Designing an antibody Fv against a bacterial DUF3168 protein

This site on a bacterial DUF3168 domain-containing protein poses a problem of mixed chemistry. Its helices present small alanines and glycines alongside a bulky tryptophan and an arginine, while the neighbouring loops carry charges of both signs. A binder has to cover the nonpolar surface without stranding polar groups away from water.

The target sequence is: MTWQPAPILFPDAELVLTGAFRGALAAHAAADVYVSRSVPSTRRPRMLILNRDGGASNGVRDRPRIRVRVWDETDQKATDLARLVLALAPSLSAWDDRILRAEILSGPYEVAEESGQALRYALLEFHLRGEAL

The starting Fv is: VH: QVQLQQPGAELVKPGASVKLSCKASGYTSRKYFLHWVKQRPGRGLEWIGRIVPGLLIIKYNEKFKSKATLTVDKPSSTAYMQLSSLTSEDSAVYYCARIDYDYDYQFRYWGQGTTVTVSS VL: QAVVTQESALTTSPGETVTLTCRSSTGAGSLGGGLNWVQEKPDHLFTGLIGGGDDRNPGVPARFSGSLIGNKAALTITGAQTEDEAIYFCALAVGADWVFGGGTKLTVL

The predicted pose of the binder on its target:
């Protein structure tokens, strides 16, 4: 009988991370932040939007590079929320044990956009655990 | 599908304490907030507090901070709320309700409530 | 200290479109990801309808929709049915706390 190694399925990084951030933000007085992979058609006053922008995987870890966009009502509030989001990132394993590590690659940056709503941008790398099929 | 089981009624005396239970079944994830809500006739709904069972992180409405104590028994998937120093103002229906934070901030699942009656 | 305001009562007829509103005293900033709509039917039967302001719970009829209109949240029932007669609460996350509105009693004649 020939043994074959089990294939590894990594989770959808954006879904795992939005869920974990939603839990963490709610526990730190920020349950009113809209957390998603897509900006909603009716913009919310406070939003955290996560999108995968590359990253490699190997046989044991997925290493998604994540664009983090944070909106709030004022420049100061957007800065404060971005700082909170970056502070929570290393502890997300408490909220989902598939999240192994977080590193801040760059940011937060102030970014202007057409909506005029205050925006901060950061780039993070996460390490995620997969599951054998 | 999650179901939240609560006992239907508790009859208690003034000055005593009561411990209300909320047992989850059908979904064993630790990725949720469990909330407690008080309803009195004509007074709508009052949020009492919530607990994150996996992390034992608790937040109380300031109004209820000296009245309610939230705990969890992880092996049985049962949350508890103890109400102390009961008065007639504590007679109400008490609900547990659940937000699964891996979805959104939605009160999706509710228990059927425990009616607490404080009388002599 | 936030106050969440809803109409106390509304009356509609089967087939009509009715809109219930929810407003926070702290303005539009609190109408974010924590906005919920909950239905109470007789015998203390609570059902979550909408979370995140517009995300309909699975199994909830498509006639229920949520939206944000200016500084208010709205629950719209398109083609109301007699079984929709209930009390509707909105709930808002305010910081770490949750605040319920007073509830809207919807009568369907």
């Amino acid at each position: 009988m020939t043994w074959q190694p089990a294939p590894i399925l990594f989770p959808d990084a954006e879904l795992v991370l939005t869920g974990a951030f939603r839990g963490a933000l709610a526990a730190h007085a920020a349950a009113d932040v809209y957390v998603s992979r897509s900006v909603p058609s009716t913009r919310r006053p406070r939003m955290l939007i996560l999108n995968r922008d590359g990253g490699a995987s190997n046989g044991v870890r997925d290493r998604p590079r994540i664009r983090v966009r944070v909106w709030d009502e004022t420049d100061q509030k957007a800065t404060d929320l971005a700082r909170l989001v970056l502070a929570l990132a290393p502890s997300l394993s408490a909220w989902d044990d598939r999240i192994l590590r977080a590193e801040i690659l760059s940011g937060p940056y102030e970014v202007a956009e057409e909506s005029g709503q205050a925006l901060r941008y950061a780039l993070l790398e996460f390490h995620l655990r997969g599951e054998a099929l | 599908q999650v179901q939240l089981q609560q006992p239907g009624a508790e009859l208690v005396k003034p000055g005593a304490s009561v411990k209300l239970s909320c047992k989850a079944s059908g979904y064993t994830s630790r990725k949720y907030f469990l909330h407690w809500v008080k309803q009195r006739p004509g007074r709508g709904l009052e949020w009492i507090g919530r607990i994150v069972p996996g992390l034992l992180i608790i937040k109380y409405n300031e109004k209820f901070k000296s009245k309610a104590t939230l705990t969890v028994d992880k092996p049985s998937s049962t949350a508890y709320m103890q109400l102390s120093s009961l008065t007639s103002e504590d007679s109400a229906v008490y609900y547990c309700a659940r937000i699964d934070y891996d979805y959104d901030y939605q009160f999706r699942y509710w228990g059927q409530g425990t009616t607490v009656t404080v009388s002599s | 200290q936030a106050v969440v305001t809803q109409e106390s009562a509304l009356t509609t007829s089967p087939g009509e479109t009715v809109t219930l509103t929810c407003r926070s005293s702290t303005g539009a900033g609190s109408l974010g990801g924590g906005l919920n709509w909950v239905q109470e039917k007789p015998d203390h039967l609570f059902t979550g309808l909408i979370g995140g302001g517009d995300d309909r719970n699975p199994g909830v009829p498509a006639r229920f929709s949520g939206s944000l209109i200016g500084n208010k949240a709205a629950l719209t029932i398109t083609g109301a049915q007699t079984e929709d007669e209930a009390i509707y609460f909105c709930a808002l996350a305010v910081g770490a706390d949750w605040v319920f509105g007073g509830g809207t009693k919807l009568t369907v004649l």

All structures here, and all verdicts on whether binding gets stronger or weaker, come from computation rather than measurement. Residues are numbered sequentially along each chain. At each step a script makes one or more swaps in the parent sequence, meaning the best design so far.

Step 1 is heavy-chain Y103→P in CDR-H3, where the tyrosine's backbone hydrogen-bonds to target R22. The predicted result is an improvement, so the swap is kept. Proline preserves that bond, and its ring probably steadies the loop. Elsewhere, heavy-chain K31 gains contacts with target A94 and W95 and no longer sits near the like-charged target R98.

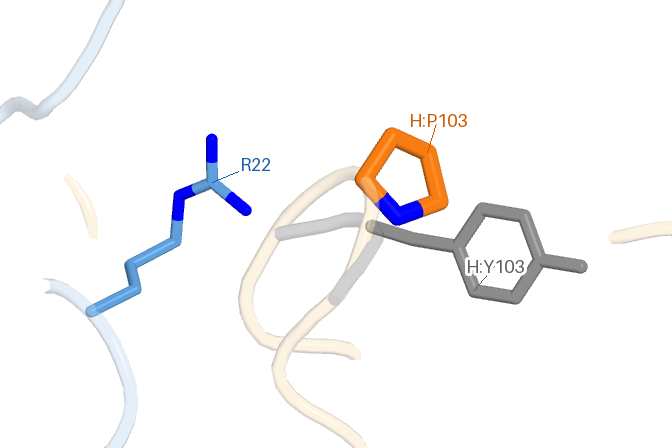
Heavy-chain Y103→P is shown beside target R22, with the old side chain gray, the new one orange and the target blue. Dashes in these pictures mark polar contacts in a single prediction; the text counts only contacts that most of the models share.

Step 2 is heavy-chain R30→K + F33→D + D104→G. In CDR-H1, R30 forms a salt bridge with target D96 but lies near target R98, and F33 rests against target G23, A26, A27 and W95. D104 in CDR-H3 only grazes target R22. With these swaps in place, predicted binding is stronger than for the parent sequence, and all three carry forward. K30 has no stable contact, D33 just reaches target A26, and G104 still grazes target R22. The reduced contact does not explain the gain, though relief of repulsion from target R98 may contribute.

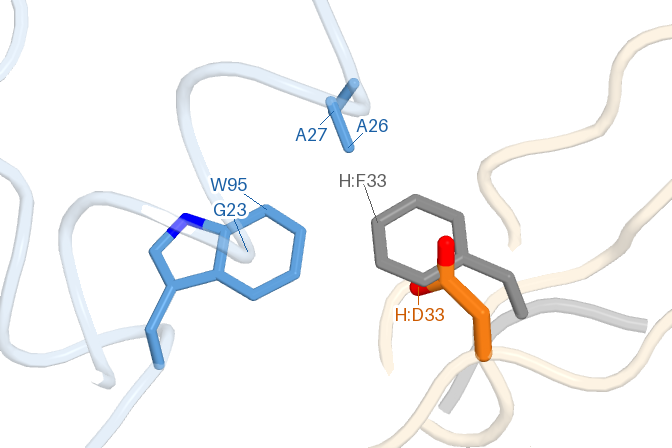
Heavy-chain F33→D is shown with target G23, A26, A27 and W95.

Step 3 is light-chain G33→Y in CDR-L1, where glycine shares a backbone-to-backbone hydrogen bond with target D32. After this swap, the binder is expected to hold the target far more loosely than the parent sequence does, so glycine stays. The tyrosine hydrogen-bonds to target R22 and lies against target V33 and Y34, but the backbone bond is gone. Making room for the ring probably pushes the two backbones apart.

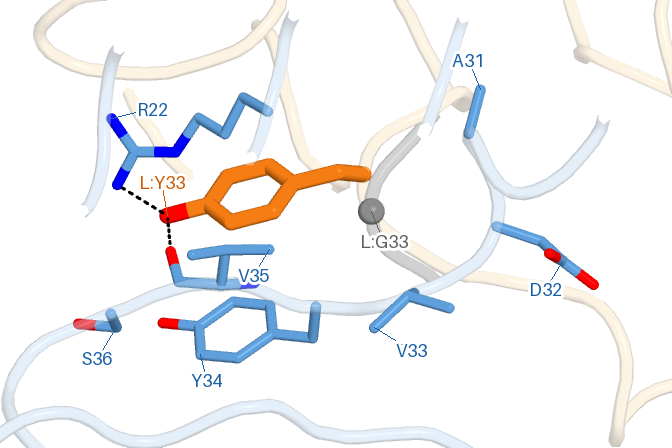
Light-chain G33→Y is shown among target residues including R22, D32, V33 and Y34.

Step 4 is light-chain L31→I + A96→Q. L31 in CDR-L1 brushes target R44 and P45, and A96 in CDR-L3 sits against target A29. The prediction for the pair is a setback, and it is dropped. Both new residues keep the same partners, but heavy-chain Y101 loses its packing against target R22, as does light-chain W98 against target A31. The longer glutamine may nudge the fit, although neither swap is tested alone.

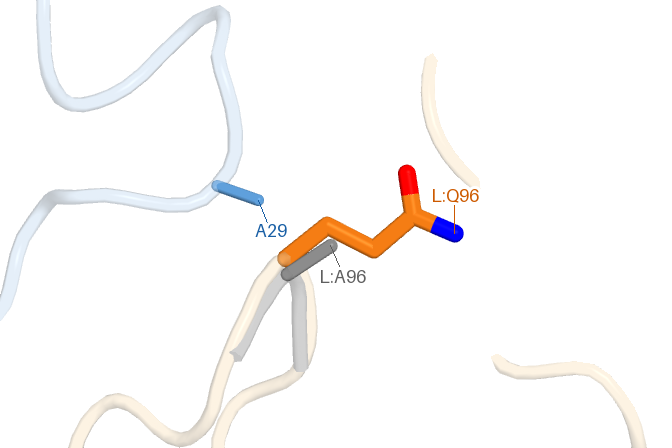
Light-chain A96→Q is shown next to target A29.

Step 5 is heavy-chain Y101→A + G104→Y + light-chain G29→A. Y101 in CDR-H3 covers target G19, R22, G23 and W95, and its backbone bonds to that arginine. G104 skims the same arginine, and G29 in CDR-L1 skims target D32, P45 and E73. With this set in place, computed binding is much weaker, and the parent sequence stands. No reliable bound structure emerges. One plausible cause is that alanine cannot fill the space over the target's helical glycines as an aromatic ring does.

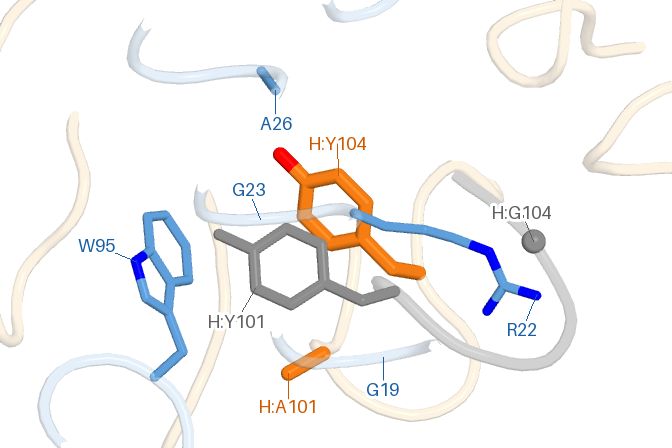
Heavy-chain Y101→A + G104→Y is shown with target G19, R22, G23, A26 and W95.

Step 6 is heavy-chain R50→Y + Y101→D + light-chain G52→K. R50 in CDR-H2 hydrogen-bonds to the backbone of target A26, Y101 covers the same helical patch, and G52 in CDR-L2 lightly touches target Y34 and R44. After these swaps, the predicted grip is far looser than that of the parent sequence, and none is kept. The binder cannot be placed with confidence. An aspartate on nonpolar surface and a lysine near an arginine could both be costly.

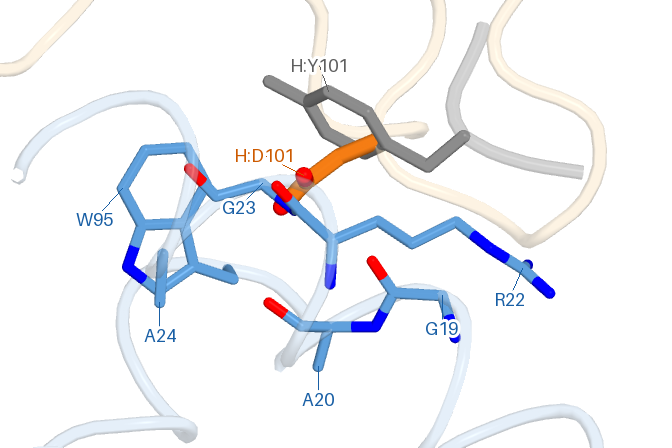
Heavy-chain Y101→D is overlaid on the parent's pose, near target G19, R22, G23 and W95.

Step 7 is heavy-chain K31→W + light-chain W98→I. K31 in CDR-H1 bonds to the backbone of target A94 and leans on target W95, while W98 in CDR-L3 contacts target A31. The computed verdict is a large setback, so both are discarded. The pose is too uncertain to read contacts from. Losing lysine's flexible hydrogen-bond donor or shrinking the light-chain tryptophan might be responsible.

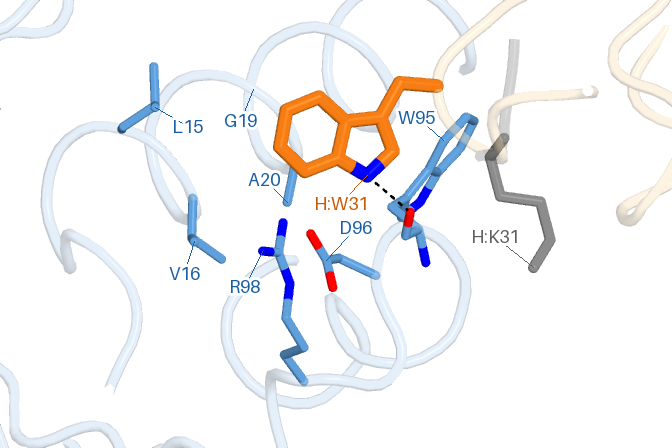
Heavy-chain K31→W is shown with target residues including L15, G19, W95 and D96.

Step 8 is heavy-chain G54→S + D102→Y. G54 in CDR-H2 has no lasting target contact, and D102 in CDR-H3 forms a salt bridge with target R22. With both in place, modelled binding is stronger, and this becomes the parent sequence. S54 still makes no steady contact, whereas Y102 trades the salt bridge for packing against target L15 and G19. Burying nonpolar surface may be worth more than an exposed charge pair, though the serine could also help indirectly.

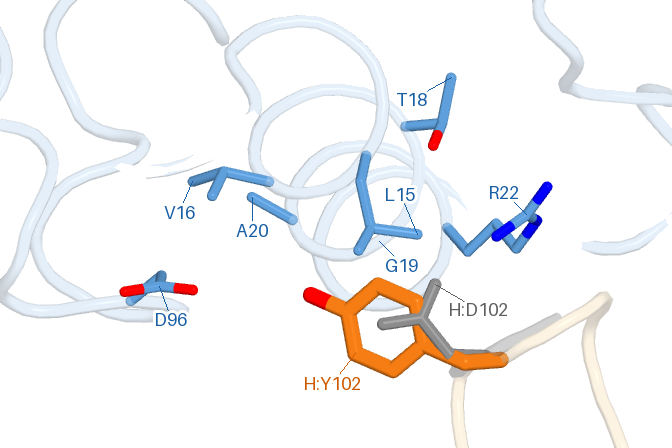
Heavy-chain D102→Y is shown with target residues including L15, G19 and R22.

Step 9 is heavy-chain G104→A + light-chain G33→A. The first glycine grazes target R22, and the second makes the backbone bond to target D32. After these swaps, the binder is predicted to hold on more loosely than the parent sequence does, so both glycines remain. A104 still grazes the arginine, and A33 keeps its bond while adding contact with target D32, V33 and Y34. Light-chain A93 loses its packing against target D32. The contacts explain little here, but either loop may need a backbone shape that glycine adopts more easily.

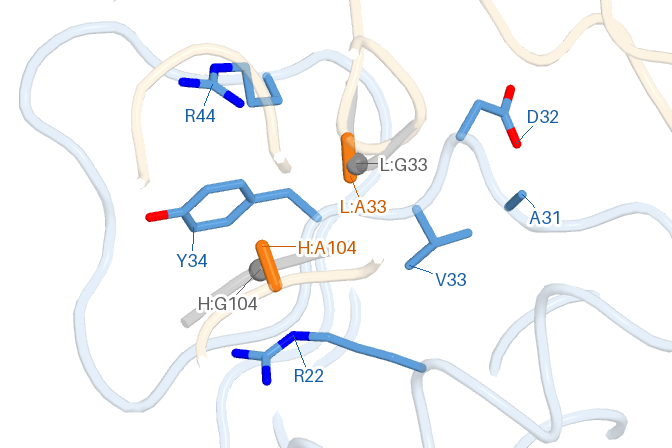
Light-chain G33→A + heavy-chain G104→A is shown near target R22, D32, V33 and Y34.

Step 10 is heavy-chain V52→F + Y105→S + light-chain G32→S. V52 in CDR-H2 just reaches target W95, Y105 in CDR-H3 rests on target A26, and G32 in CDR-L1 brushes target D32 and R44. In sum, the prediction is a major setback, and the set is rejected. F52 now presses on target W95 and S32 on target D32, but S105 only skims target R22. Heavy-chain Y101 comes off target W95, and light-chain W98 off target A31. The phenylalanine may displace Y101, and removing the ring at 105 may leave a gap.

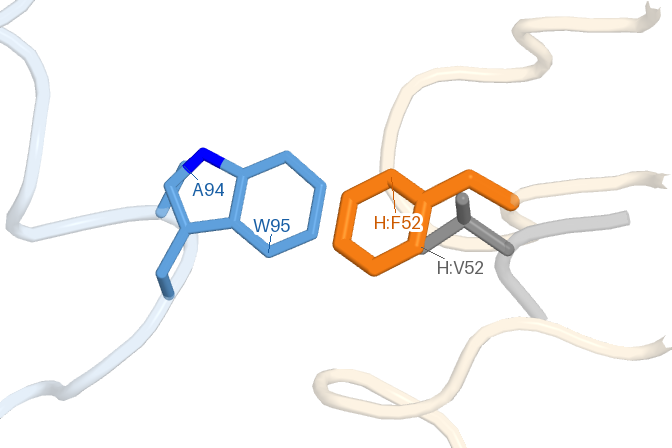
Heavy-chain V52→F is shown beside target A94 and W95.

Step 11 is heavy-chain K31→R + P103→R + light-chain L31→V. K31 engages target A94 and W95, P103 makes its backbone bond to target R22, and L31 brushes target R44 and P45. With these in place, expected binding is much weaker than for the parent sequence, which is retained. R31 lies against target A94, W95 and D96 without the hydrogen bond, R103 loses its bond too, and V31 keeps the same light contacts. Replacing rigid proline with a positive charge beside target R22 is a likely contributor.

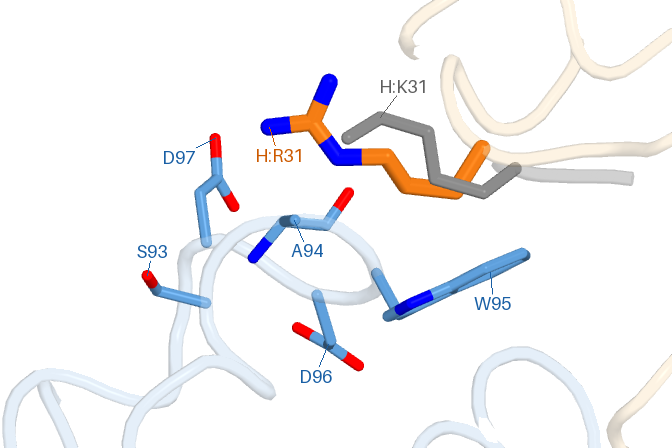
Heavy-chain K31→R is shown along target S93 to D97.

Step 12 is heavy-chain P103→D + G104→D + light-chain G53→A. P103 bonds to target R22, G104 grazes it, and G53 in CDR-L2 grazes target R44. After these swaps, the modelled hold is far looser, and the parent sequence is unchanged. There is no trustworthy pose to inspect. Aspartates near an arginine look attractive, but removing both proline and glycine may reshape the loop.

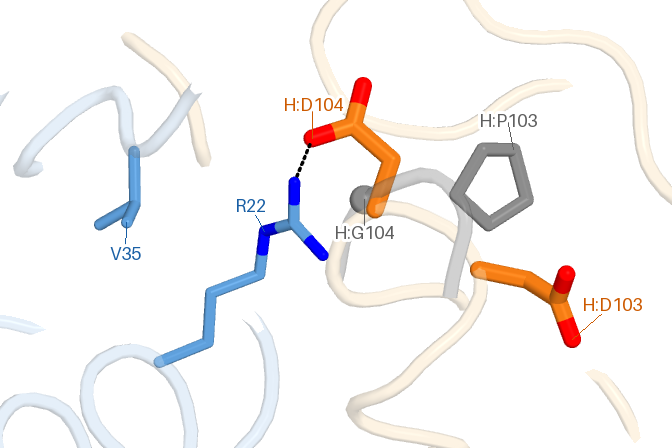
Heavy-chain P103→D + G104→D is shown with target R22 and V35.

Step 13 is heavy-chain Y101→S + Y102→M + light-chain G95→I. Together the tyrosines cover target L15, G19, R22, G23 and W95, while G95 in CDR-L3 lightly touches target A29 and A30. The predicted outcome is a severe setback, and nothing carries forward. The binder adopts a different pose, in which S101 and M102 have no stable contacts and I95 makes a backbone bond with target I104. This suggests that the rings help anchor the original pose, although the added isoleucine could also disturb it.

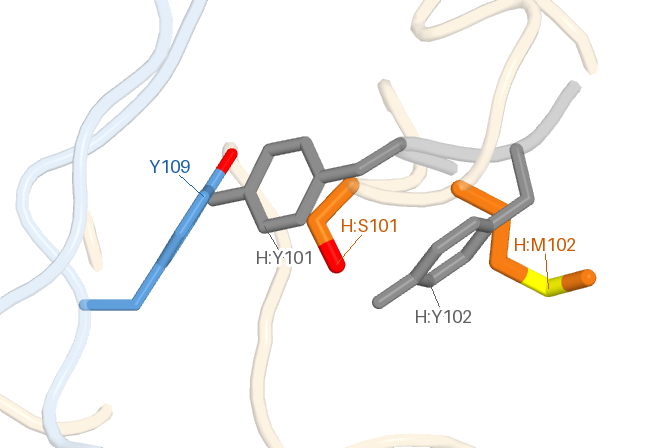
Heavy-chain Y101→S + Y102→M is shown with target Y109, with the parent binder overlaid on the variant's pose.

Step 14 is heavy-chain Y105→N, replacing the ring that rests on target A26. With asparagine in place, predicted binding is much weaker than for the parent sequence, so tyrosine stays. N105 contacts target R22 instead, and light-chain W98 loses its packing against target A31. Serine at this position came with the same loss in step 10, so the ring probably both covers the helix and supports neighbouring contacts.

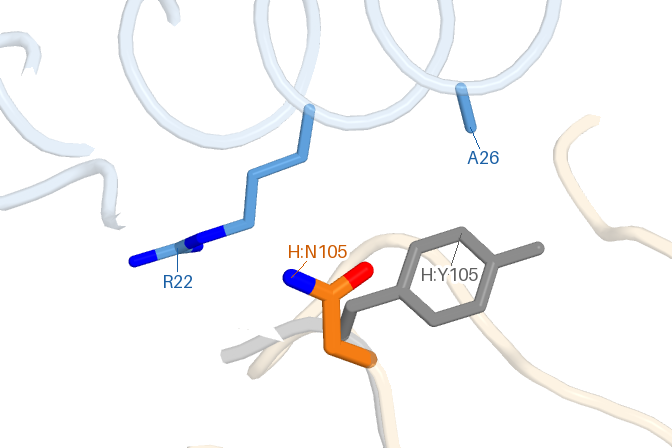
Heavy-chain Y105→N is shown with target R22 and A26.

The best design overall comes from step 8 and is predicted to bind far better than the starting Fv. It carries heavy-chain R30→K + F33→D + G54→S + D102→Y + Y103→P + D104→G, with the light chain unchanged.

Its sequence is: VH: QVQLQQPGAELVKPGASVKLSCKASGYTSKKYDLHWVKQRPGRGLEWIGRIVPSLLIIKYNEKFKSKATLTVDKPSSTAYMQLSSLTSEDSAVYYCARIDYYPGYQFRYWGQGTTVTVSS VL: QAVVTQESALTTSPGETVTLTCRSSTGAGSLGGGLNWVQEKPDHLFTGLIGGGDDRNPGVPARFSGSLIGNKAALTITGAQTEDEAIYFCALAVGADWVFGGGTKLTVL

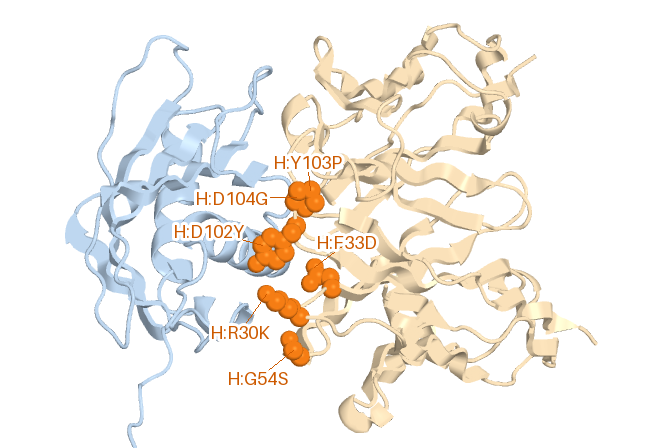
The whole final complex is shown with the target pale blue, the binder pale orange and the side chains that differ from the start as orange spheres.

For this target, the predictions favor a CDR-H3 that lays aromatic rings over the helical surface: heavy-chain Y101 on target G19, G23 and W95, heavy-chain Y102 on target L15 and G19, and heavy-chain Y105 on target A26. Of these three, only Y105 is tested alone. They favor meeting target R22 with backbone hydrogen bonds, from a loop with proline and glycine at heavy-chain 103 and 104. Heavy-chain K31 and L55 add a hydrogen bond and aliphatic packing at target A94 and W95.

On the light-chain side, the favored pattern keeps G33 and G34 for backbone bonds to target D32 and A31. Light-chain G52, D54 and L68 meet target R44 with a backbone bond, a negative charge and nonpolar contact, while light-chain A93, A96 and W98 cover the target loop around A29 and A31. The predictions argue against shrinking the CDR-H3 tyrosines or adding bulk at light-chain 33. Less directly, since the evidence comes from combined swaps, they also argue against charges at heavy-chain 101 to 104.